# Substitutions in a minibinder against a Rap1a immunity protein

Target, a Rap1a immunity protein domain-containing protein from Gammaproteobacteria: MTRITSTLLFALLSTSAYAITEAQFESVRALGKLNGTALNCKYIDETRRMKRSLVSTVPKLRVIGEAFDQSTNDAFLEIISNRQPCPSESTLSQQVDHAIQALSTKFAETPTTLLPKP

Starting minibinder, 88 residues: DEEKKIVRKIIIEMAKFMLENAPNEDMRGFFEWFFRTELGDDDLLGLLKVVRKVLKENFSDEQYEKAMKEVEKVVSKEELEEILKKVQ

Here is the predicted structure of the unmutated complex.
């Protein structure tokens, strides 16, 4: 009657290769939300800065790019649908600084050396 | 202008190398996502700085040198050295 303990222990050993945490995905989505705002408001320097920071920081995995894009698109569509006013570029820039720092912090907590490398 | 044309050639060859030599579909998909819009950006020196960093960090030293040899087929050594000094 000890059927479940052995399987669970071995399963824990095998999964690190896909362990992007929910907190890490939330940091990517938070950046994407700001990117949707920047795109709608045509703050091109901020869109460039965010995407380049993402690319420089994260594991180079399709799912992360997809999460960023999905969050960007969702925010952009919400802003247009609700006719939300644009923040000033300086206000957005401060929010972007914070989101970039949060991204770097969250991905430093799980070293990228645990992921496959070519 | 001429500098932008040279830098664009360098970036395109690096991007081709990264897409052709990505070790799996997840990484190839990430590079496709990245380059889809960035080659139209007018800040090409800043883009080159990021692309070079990604190439160095995600490919072996041997693959990096191979990529740089492919770049030398489309721009002169002198042009490449001049541009690389600007993005250090």
């Amino acid at each position: 009657m000890t059927r479940i303990t052995s399987t669970l222990l071995f399963a824990l050993l095998s999964t690190s290769a896909y362990a992007i945490t929910e907190a890490q995905f939330e940091s990517v989505r938070a950046l994407g939300k700001l990117n949707g705002t920047a795109l709608n408001c045509k703050y091109i320097d901020e869109t460039r800065r965010m995407k380049r920071s993402l690319v420089s920081t994260v594991p180079k995995l399709r799912v992360i790019g997809e999460a960023f894009d999905q969050s960007t698109n969702d925010a952009f569509l919400e802003i247009i649908s609700n006719r939300q006013p644009c923040p000033s570029e300086s206000t957005l820039s401060q929010q972007v600084d914070h989101a970039i720092q949060a991204l770097s912090t969250k991905f430093a907590e799980t070293p990228t050396t645990l992921l496959p490398k070519p | 202008d001429e500098e932008k044309k040279i830098v664009r050639k360098i970036i395109i060859e690096m991007a081709k190398f990264m897409l052709e030599n990505a070790p799996n579909e997840d990484m190839r998909g990430f590079f496709e996502w990245f380059f889809r819009t960035e080659l139209g950006d007018d800040d090409l020196l800043g883009l080159l700085k990021v692309v070079r960093k990604v190439l160095k960090e995600n490919f072996s030293d041997e693959q990096y040198e191979k990529a740089m040899k492919e770049v030398e087929k489309v721009v002169s050594k002198e042009e490449l050295e001049e541009i690389l000094k600007k993005v250090q």

All structures and outcomes here were computed, and none came from an assay.

The site ran from target Arg48 to Asp69. Binder helix 2 laid Phe30, Trp33 and Phe34 on a hydrophobic patch around target Val55. In the following loop, binder Glu38, Asp41 and Asp43 faced a basic cluster of target Arg48, Lys51 and Arg52. Binder helices 2 and 3 both met target Lys60.

## Design 1: E25D and F31W

The backbone of binder Glu25 hydrogen-bonded to target Arg62, and Phe31 rested on target Lys60. The computed guess was that E25D with F31W weakened binding.

Both contacts survived, but binder Trp33 left target Val55 and binder Val54 left target Lys60. The bulkier tryptophan may have displaced its neighbours. The starting sequence remained the working design.

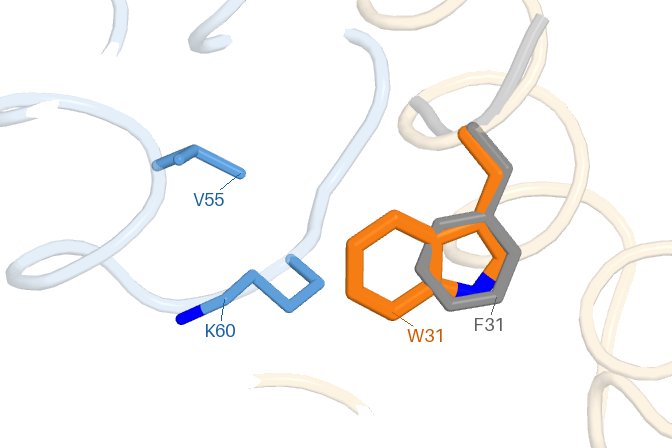
F31W beside target Val55 and Lys60, with the old side chain gray, the new one orange and target residues blue. In every panel, a dashed line is a polar contact in that particular model; the discussion ignores those that don't recur across predictions.

## Design 2: W33F and V54G

Binder Trp33 sat among target Lys51, Leu54, Val55, Gly65, Phe68 and Asp69, hydrogen-bonding to the last, while Val54 touched target Lys60. The predicted outcome was a large loss of affinity.

No reliable binding arrangement emerged. Phenylalanine lacks the indole NH and glycine destabilizes helices, so either substitution could have been responsible.

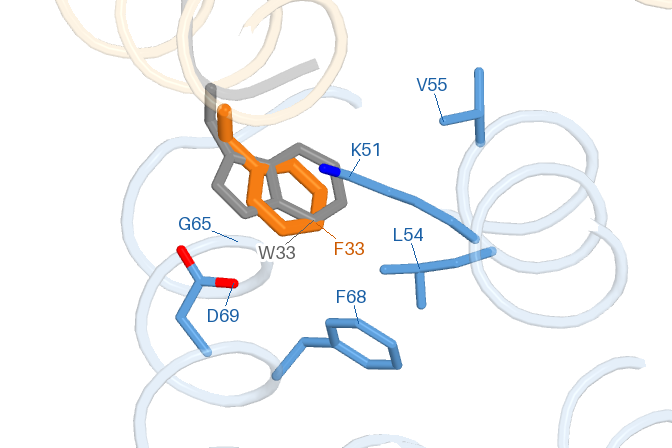
W33F among target Lys51, Leu54, Val55, Gly65, Phe68 and Asp69.

## Design 3: D26V, R36Y, L47D and E57D

Binder Asp26 paired backbones with target Arg62, and Arg36 formed a salt bridge with target Asp69. Leu47 and Glu57 grazed target Arg52 and Lys117, respectively. This variant was predicted to bind far worse.

It could not be placed with confidence. Losing the salt bridge or putting charge at a hydrophobic helix position may have contributed.

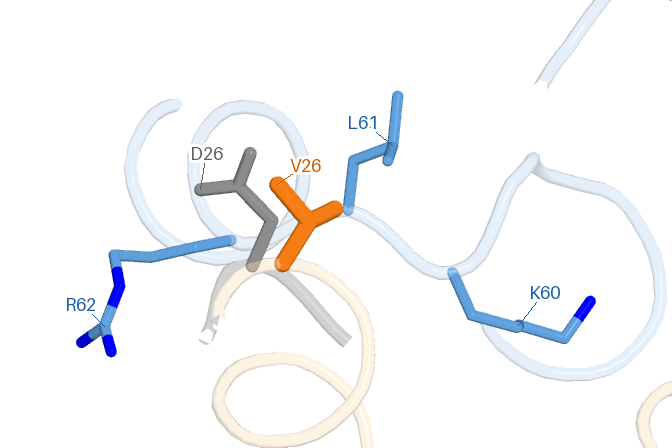
D26V, laid onto the earlier design's pose, near target Lys60, Leu61 and Arg62.

## Design 4: L44Q and I83L

Binder Leu44 in helix 3 and Ile83 in helix 5 had no lasting target contact. The binder bearing L44Q and I83L was expected to stick better than the working design, and replaced it.

Neither new residue engaged the target, but binder Trp33 gained a hydrogen bond to the backbone of target Gly65, suggesting an indirect effect.

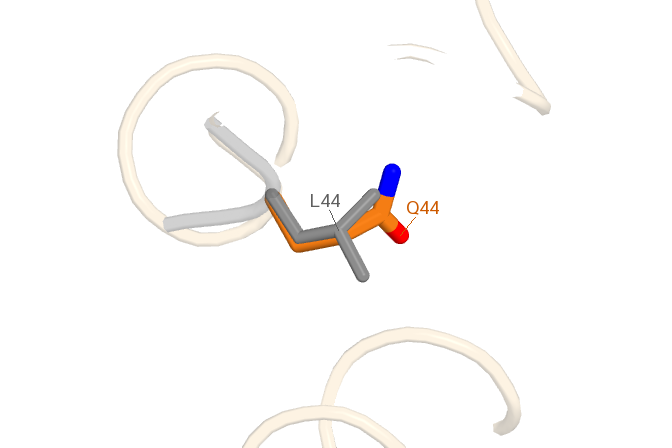
L44Q, with no target residue close enough to draw.

## Design 5: D1N, E13A, M14L and T37G

Binder loop residue Thr37 hydrogen-bonded to target Lys51, whereas Asp1, Glu13 and Met14 lay outside the interface. These substitutions amounted to a predicted upgrade to binding and were carried forward.

Gly37 gave up that bond, and binder Trp33 lost its bond to target Gly65. However, the backbones of binder Trp33, Phe34 and Arg36 gained bonds to target Lys51. Glycine may have let the carbonyls turn toward the lysine's charge, although it was never tested alone.

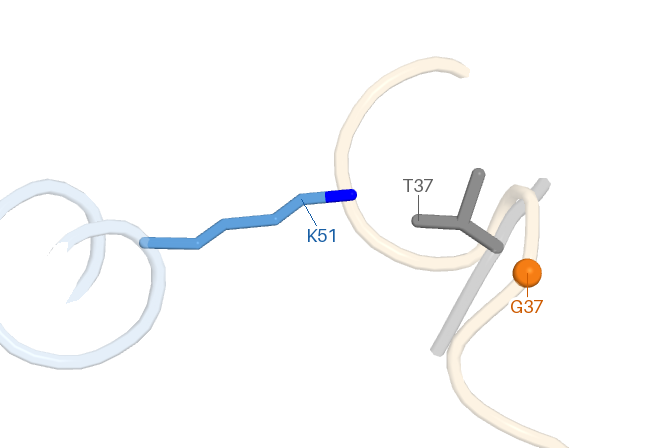
T37G beside target Lys51.

## Design 6: D41E and K53E

Binder Asp41 formed salt bridges with target Arg48 and Arg52, and Lys53 leaned on target Ser56. With the working design as the baseline, the pair sharply lowered computed affinity.

Glu41 kept target Arg48 but lost Arg52, and Glu53 only brushed target Ser56. Aspartate's shorter reach may have suited the arginines better. New salt bridges to target Arg62 did not compensate.

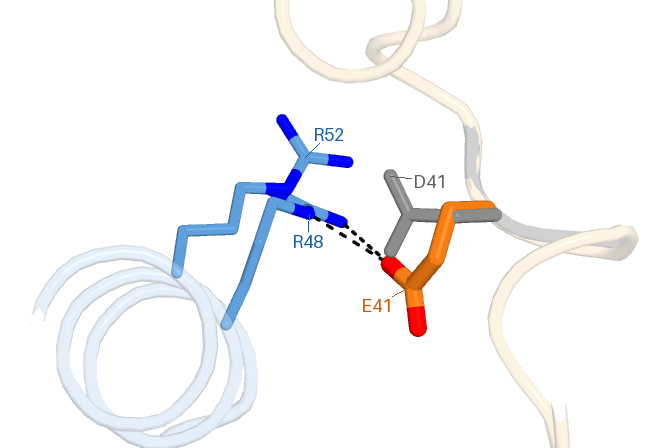
D41E with target Arg48 and Arg52.

## Design 7: L47D and E57Y

In binder helix 3, Leu47 grazed target Arg52, and Glu57 grazed target Ser56 and Lys117. The computed guess was that these substitutions greatly weakened binding.

Asp47 gained a salt bridge to target Arg52, but Tyr57 made no lasting contact, and binder Trp33 and Arg36 lost their backbone bonds to target Lys51. Leucine may have provided structural support worth more than a new charge pair.

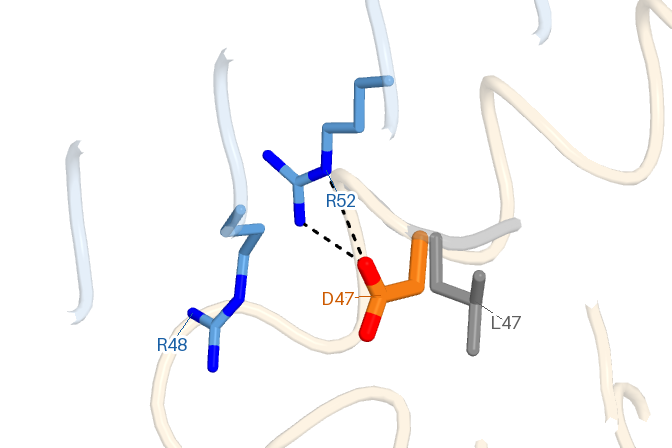
L47D near target Arg48 and Arg52.

## Design 8: D41L and F59D

Binder Asp41 bridged target Arg48 and Arg52, while Phe59, in a loop, lightly touched target Lys117 and Pro118. The predicted outcome was a steep loss of affinity.

The complex had no dependable geometry. Leucine cannot form salt bridges, a plausible cause, though removing the aromatic ring may also have mattered.

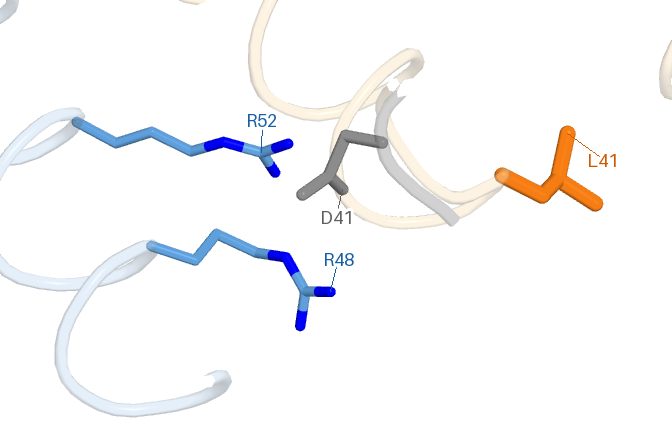
D41L, laid onto the earlier design's pose, with target Arg48 and Arg52.

## Design 9: N24D, N58L, F59L and S60G

Binder Asn58 rested on target Lys60. Asn24 skimmed target Leu115, and Phe59 and Ser60 skimmed target Lys117 and Pro118. As modelled, this variant bound far worse.

Leu58 kept its contact, but the other new residues lost theirs. Binder Met27 and Phe31 also left target Lys60, suggesting that packing around this lysine had loosened.

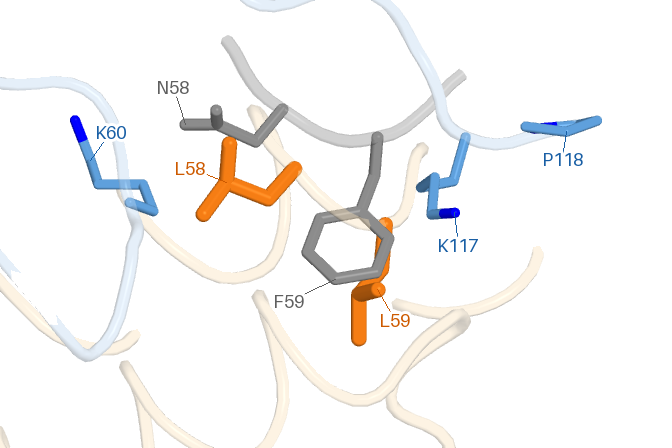
N58L and F59L with target Lys60, Lys117 and Pro118.

## Design 10: F31E and Q63W

Binder Phe31 lay against target Lys60, and Gln63 in helix 4 just reached target Pro118. The binder bearing F31E and Q63W was expected to stick far less well than the working design.

Neither replacement held a contact, and binder Glu38 lost its salt bridge to target Lys51. Position 31 may have needed to cover the hydrocarbon stem of target Lys60 more than to match its charge.

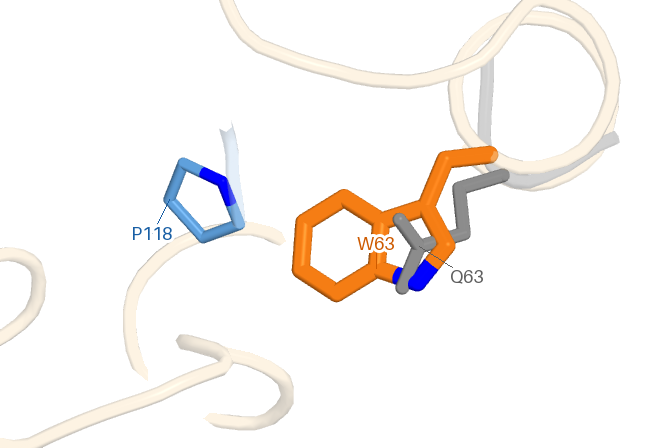
Q63W near target Pro118.

## Design 11: E57T and F59Y

Binder Glu57 brushed target Ser56 and Lys117, and Phe59 brushed target Lys117 and Pro118. The pair amounted to a predicted downgrade to binding.

Those light contacts vanished, and binder Lys53 came away from target Ser56. Such small changes did not clearly explain the result.

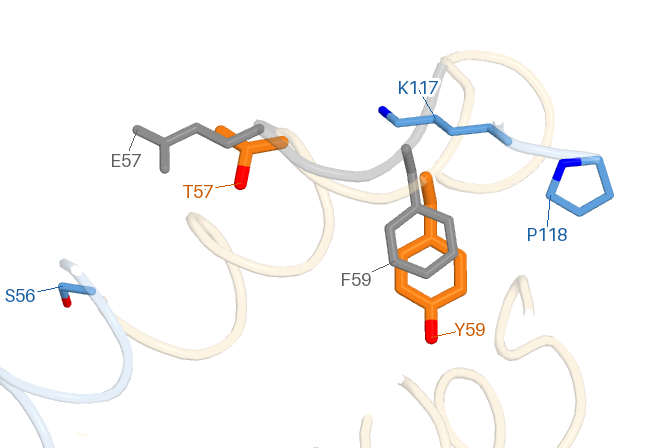
F59Y and E57T with target Ser56, Lys117 and Pro118.

## Design 12: F30L and K56R

Binder Phe30 nestled against target Val55, Val58, Lys60 and Leu61, and the Lys56 backbone bonded to target Lys117. Relative to the working design, these substitutions lowered modelled affinity.

Leu30 retained target Lys60 and Leu61 but missed the valines, while Arg56 made no lasting contact. Leucine was probably too small to span the patch.

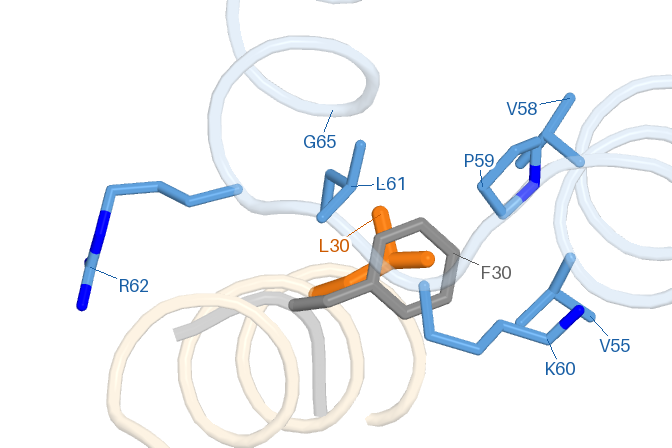
F30L among target residues including Val55, Val58, Lys60 and Leu61.

## Design 13: D26Y, G29D, F30Y and S60D

Binder Asp26 paired backbones with target Arg62, which binder Gly29 grazed. Phe30 covered the hydrophobic patch, and Ser60 skimmed the target's C-terminus. The computed guess was that this set greatly weakened binding.

No trustworthy placement resulted. Crowding near target Arg62 or burial of the Tyr30 hydroxyl were possible, unconfirmed causes.

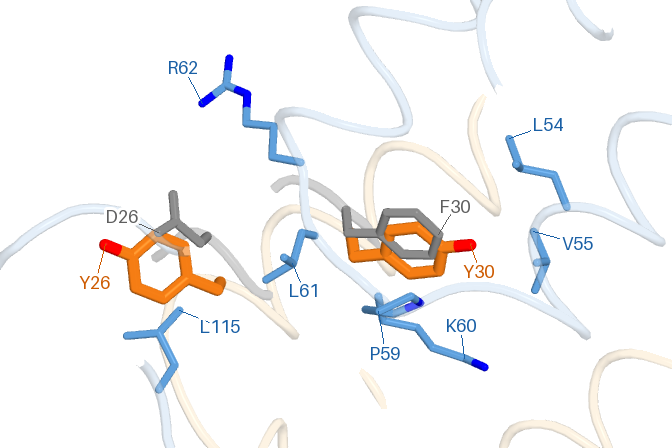
F30Y and D26Y with target residues including Val55, Lys60, Leu61 and Arg62.

## Design 14: R36M and F59T

Binder Arg36 paired with target Asp69 and bonded through its backbone to target Lys51. Phe59 brushed the target's C-terminus. The predicted outcome was a loss of affinity.

Met36 kept neither interaction, and binder Glu38 lost its salt bridge to target Lys51. Thr59 reached target Leu115, apparently too little to offset the weakened polar network.

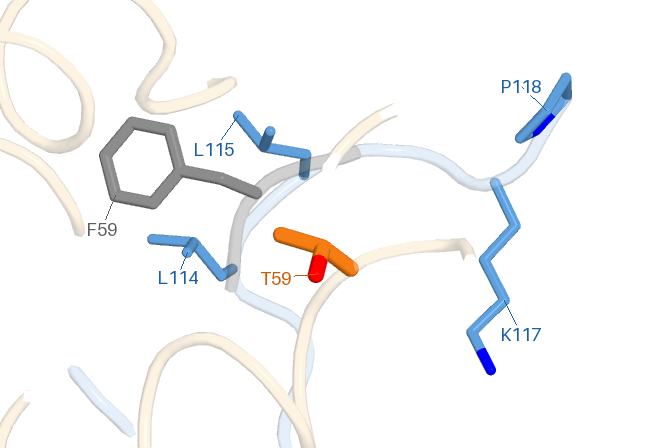
F59T with target Leu114, Leu115, Lys117 and Pro118.

## Design 15: V54Y and F59Y

Binder Val54 touched target Lys60, and Phe59 grazed target Lys117 and Pro118. This variant was predicted to bind far worse.

Tyr54 met target Val55 instead, Tyr59 disengaged, and binder Asp43 lost its backbone bond to target Arg52. Since F59Y accompanied a milder decline in design 11, bulk at position 54 probably added strain.

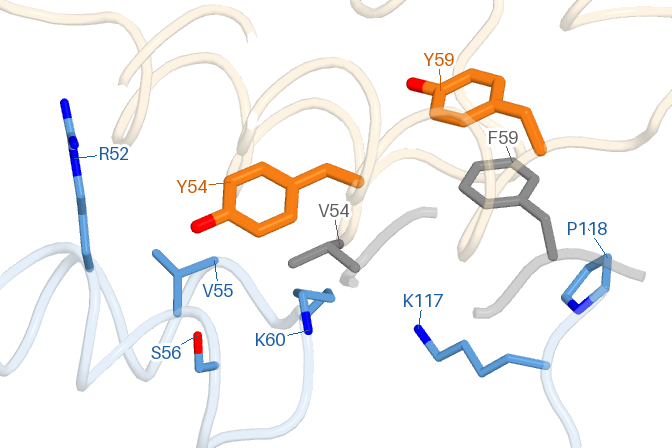
V54Y and F59Y with target residues including Val55, Lys60, Lys117 and Pro118.

## Design 16: L47A and F59Y

Binder Leu47 had only glancing contact with target Arg52, as did Phe59 with the target's C-terminus. The binder bearing L47A and F59Y was expected to stick much less well than the working design.

Ala47 still grazed the arginine, but Tyr59 disengaged, and binder Glu38, Lys53 and Asn58 lost packing contacts. Together with the L47D designs, this suggested that leucine helped hold helix 3 in place.

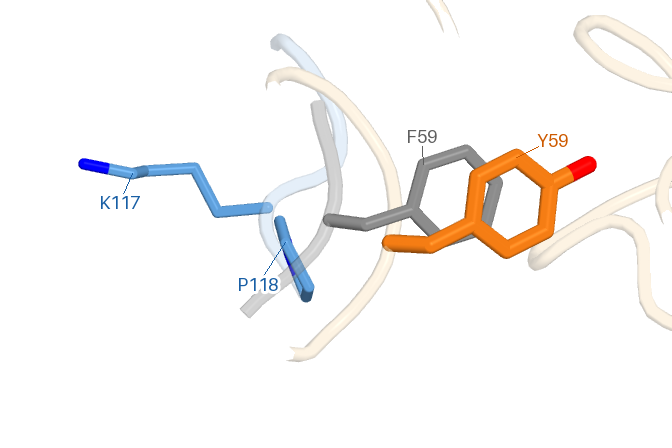
F59Y near target Lys117 and Pro118.

## Design 17: K4Q and I11V

Binder Lys4 and Ile11, in helix 1, had no persistent target contact. The pair amounted to a predicted upgrade to binding and was kept.

Both replacements stayed outside the interface. Binder Lys53 traded packing against target Ser56 for a hydrogen bond to its backbone, and binder Asn58 left target Lys60. The contacts offered no clear explanation.

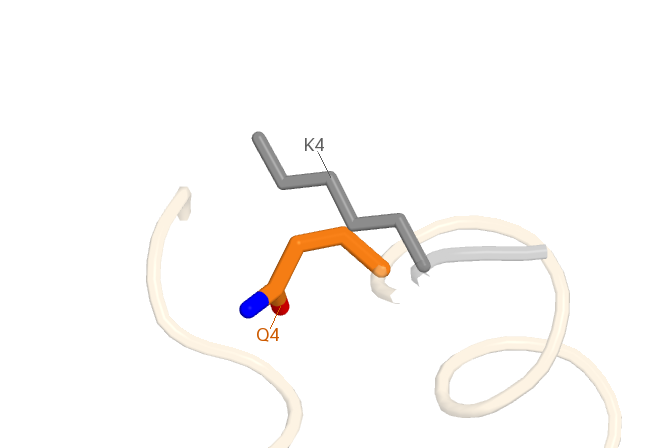
K4Q, with no target residue near enough to draw.

## The final design

Design 17 was the best overall: NEEQKIVRKIVIALAKFMLENAPNEDMRGFFEWFFRGELGDDDQLGLLKVVRKVLKENFSDEQYEKAMKEVEKVVSKEELEELLKKVQ

It carried D1N, K4Q, I11V, E13A, M14L, T37G, L44Q and I83L. It was predicted to bind far better than the start, with a confidently modelled interface.

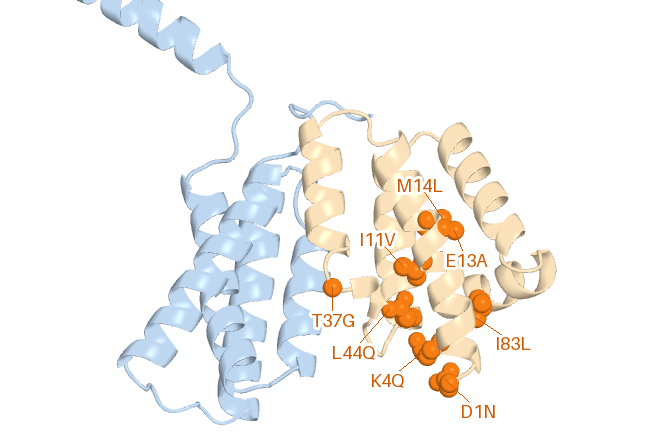
The final complex, with the target pale blue, the binder pale orange and side chains that differ from the start as orange spheres.

## What this target wanted

The predictions favored keeping the binder's aromatic face: Phe30, Trp33 and Phe34 around target Val55, Phe31 against target Lys60, and the Trp33 indole bonded to target Asp69. They also favored binder Glu38, Asp41 and Asp43 opposite the basic cluster, with backbone hydrogen bonds to target Lys51 and Arg62. Gains came from substitutions outside the interface and from the set containing T37G.

Designs fared worse when they resized the aromatics, lengthened or neutralized binder Asp41, or replaced binder Arg36, Leu47, Val54 or Phe59. Because substitutions always came in groups, these preferences remained inferences. On balance, the predictions favored a compact valine at 54 and retaining Leu47 and Phe59 despite their faint contacts, and argued against swapping hydrophobic residues for acids merely because a target lysine or arginine lay nearby.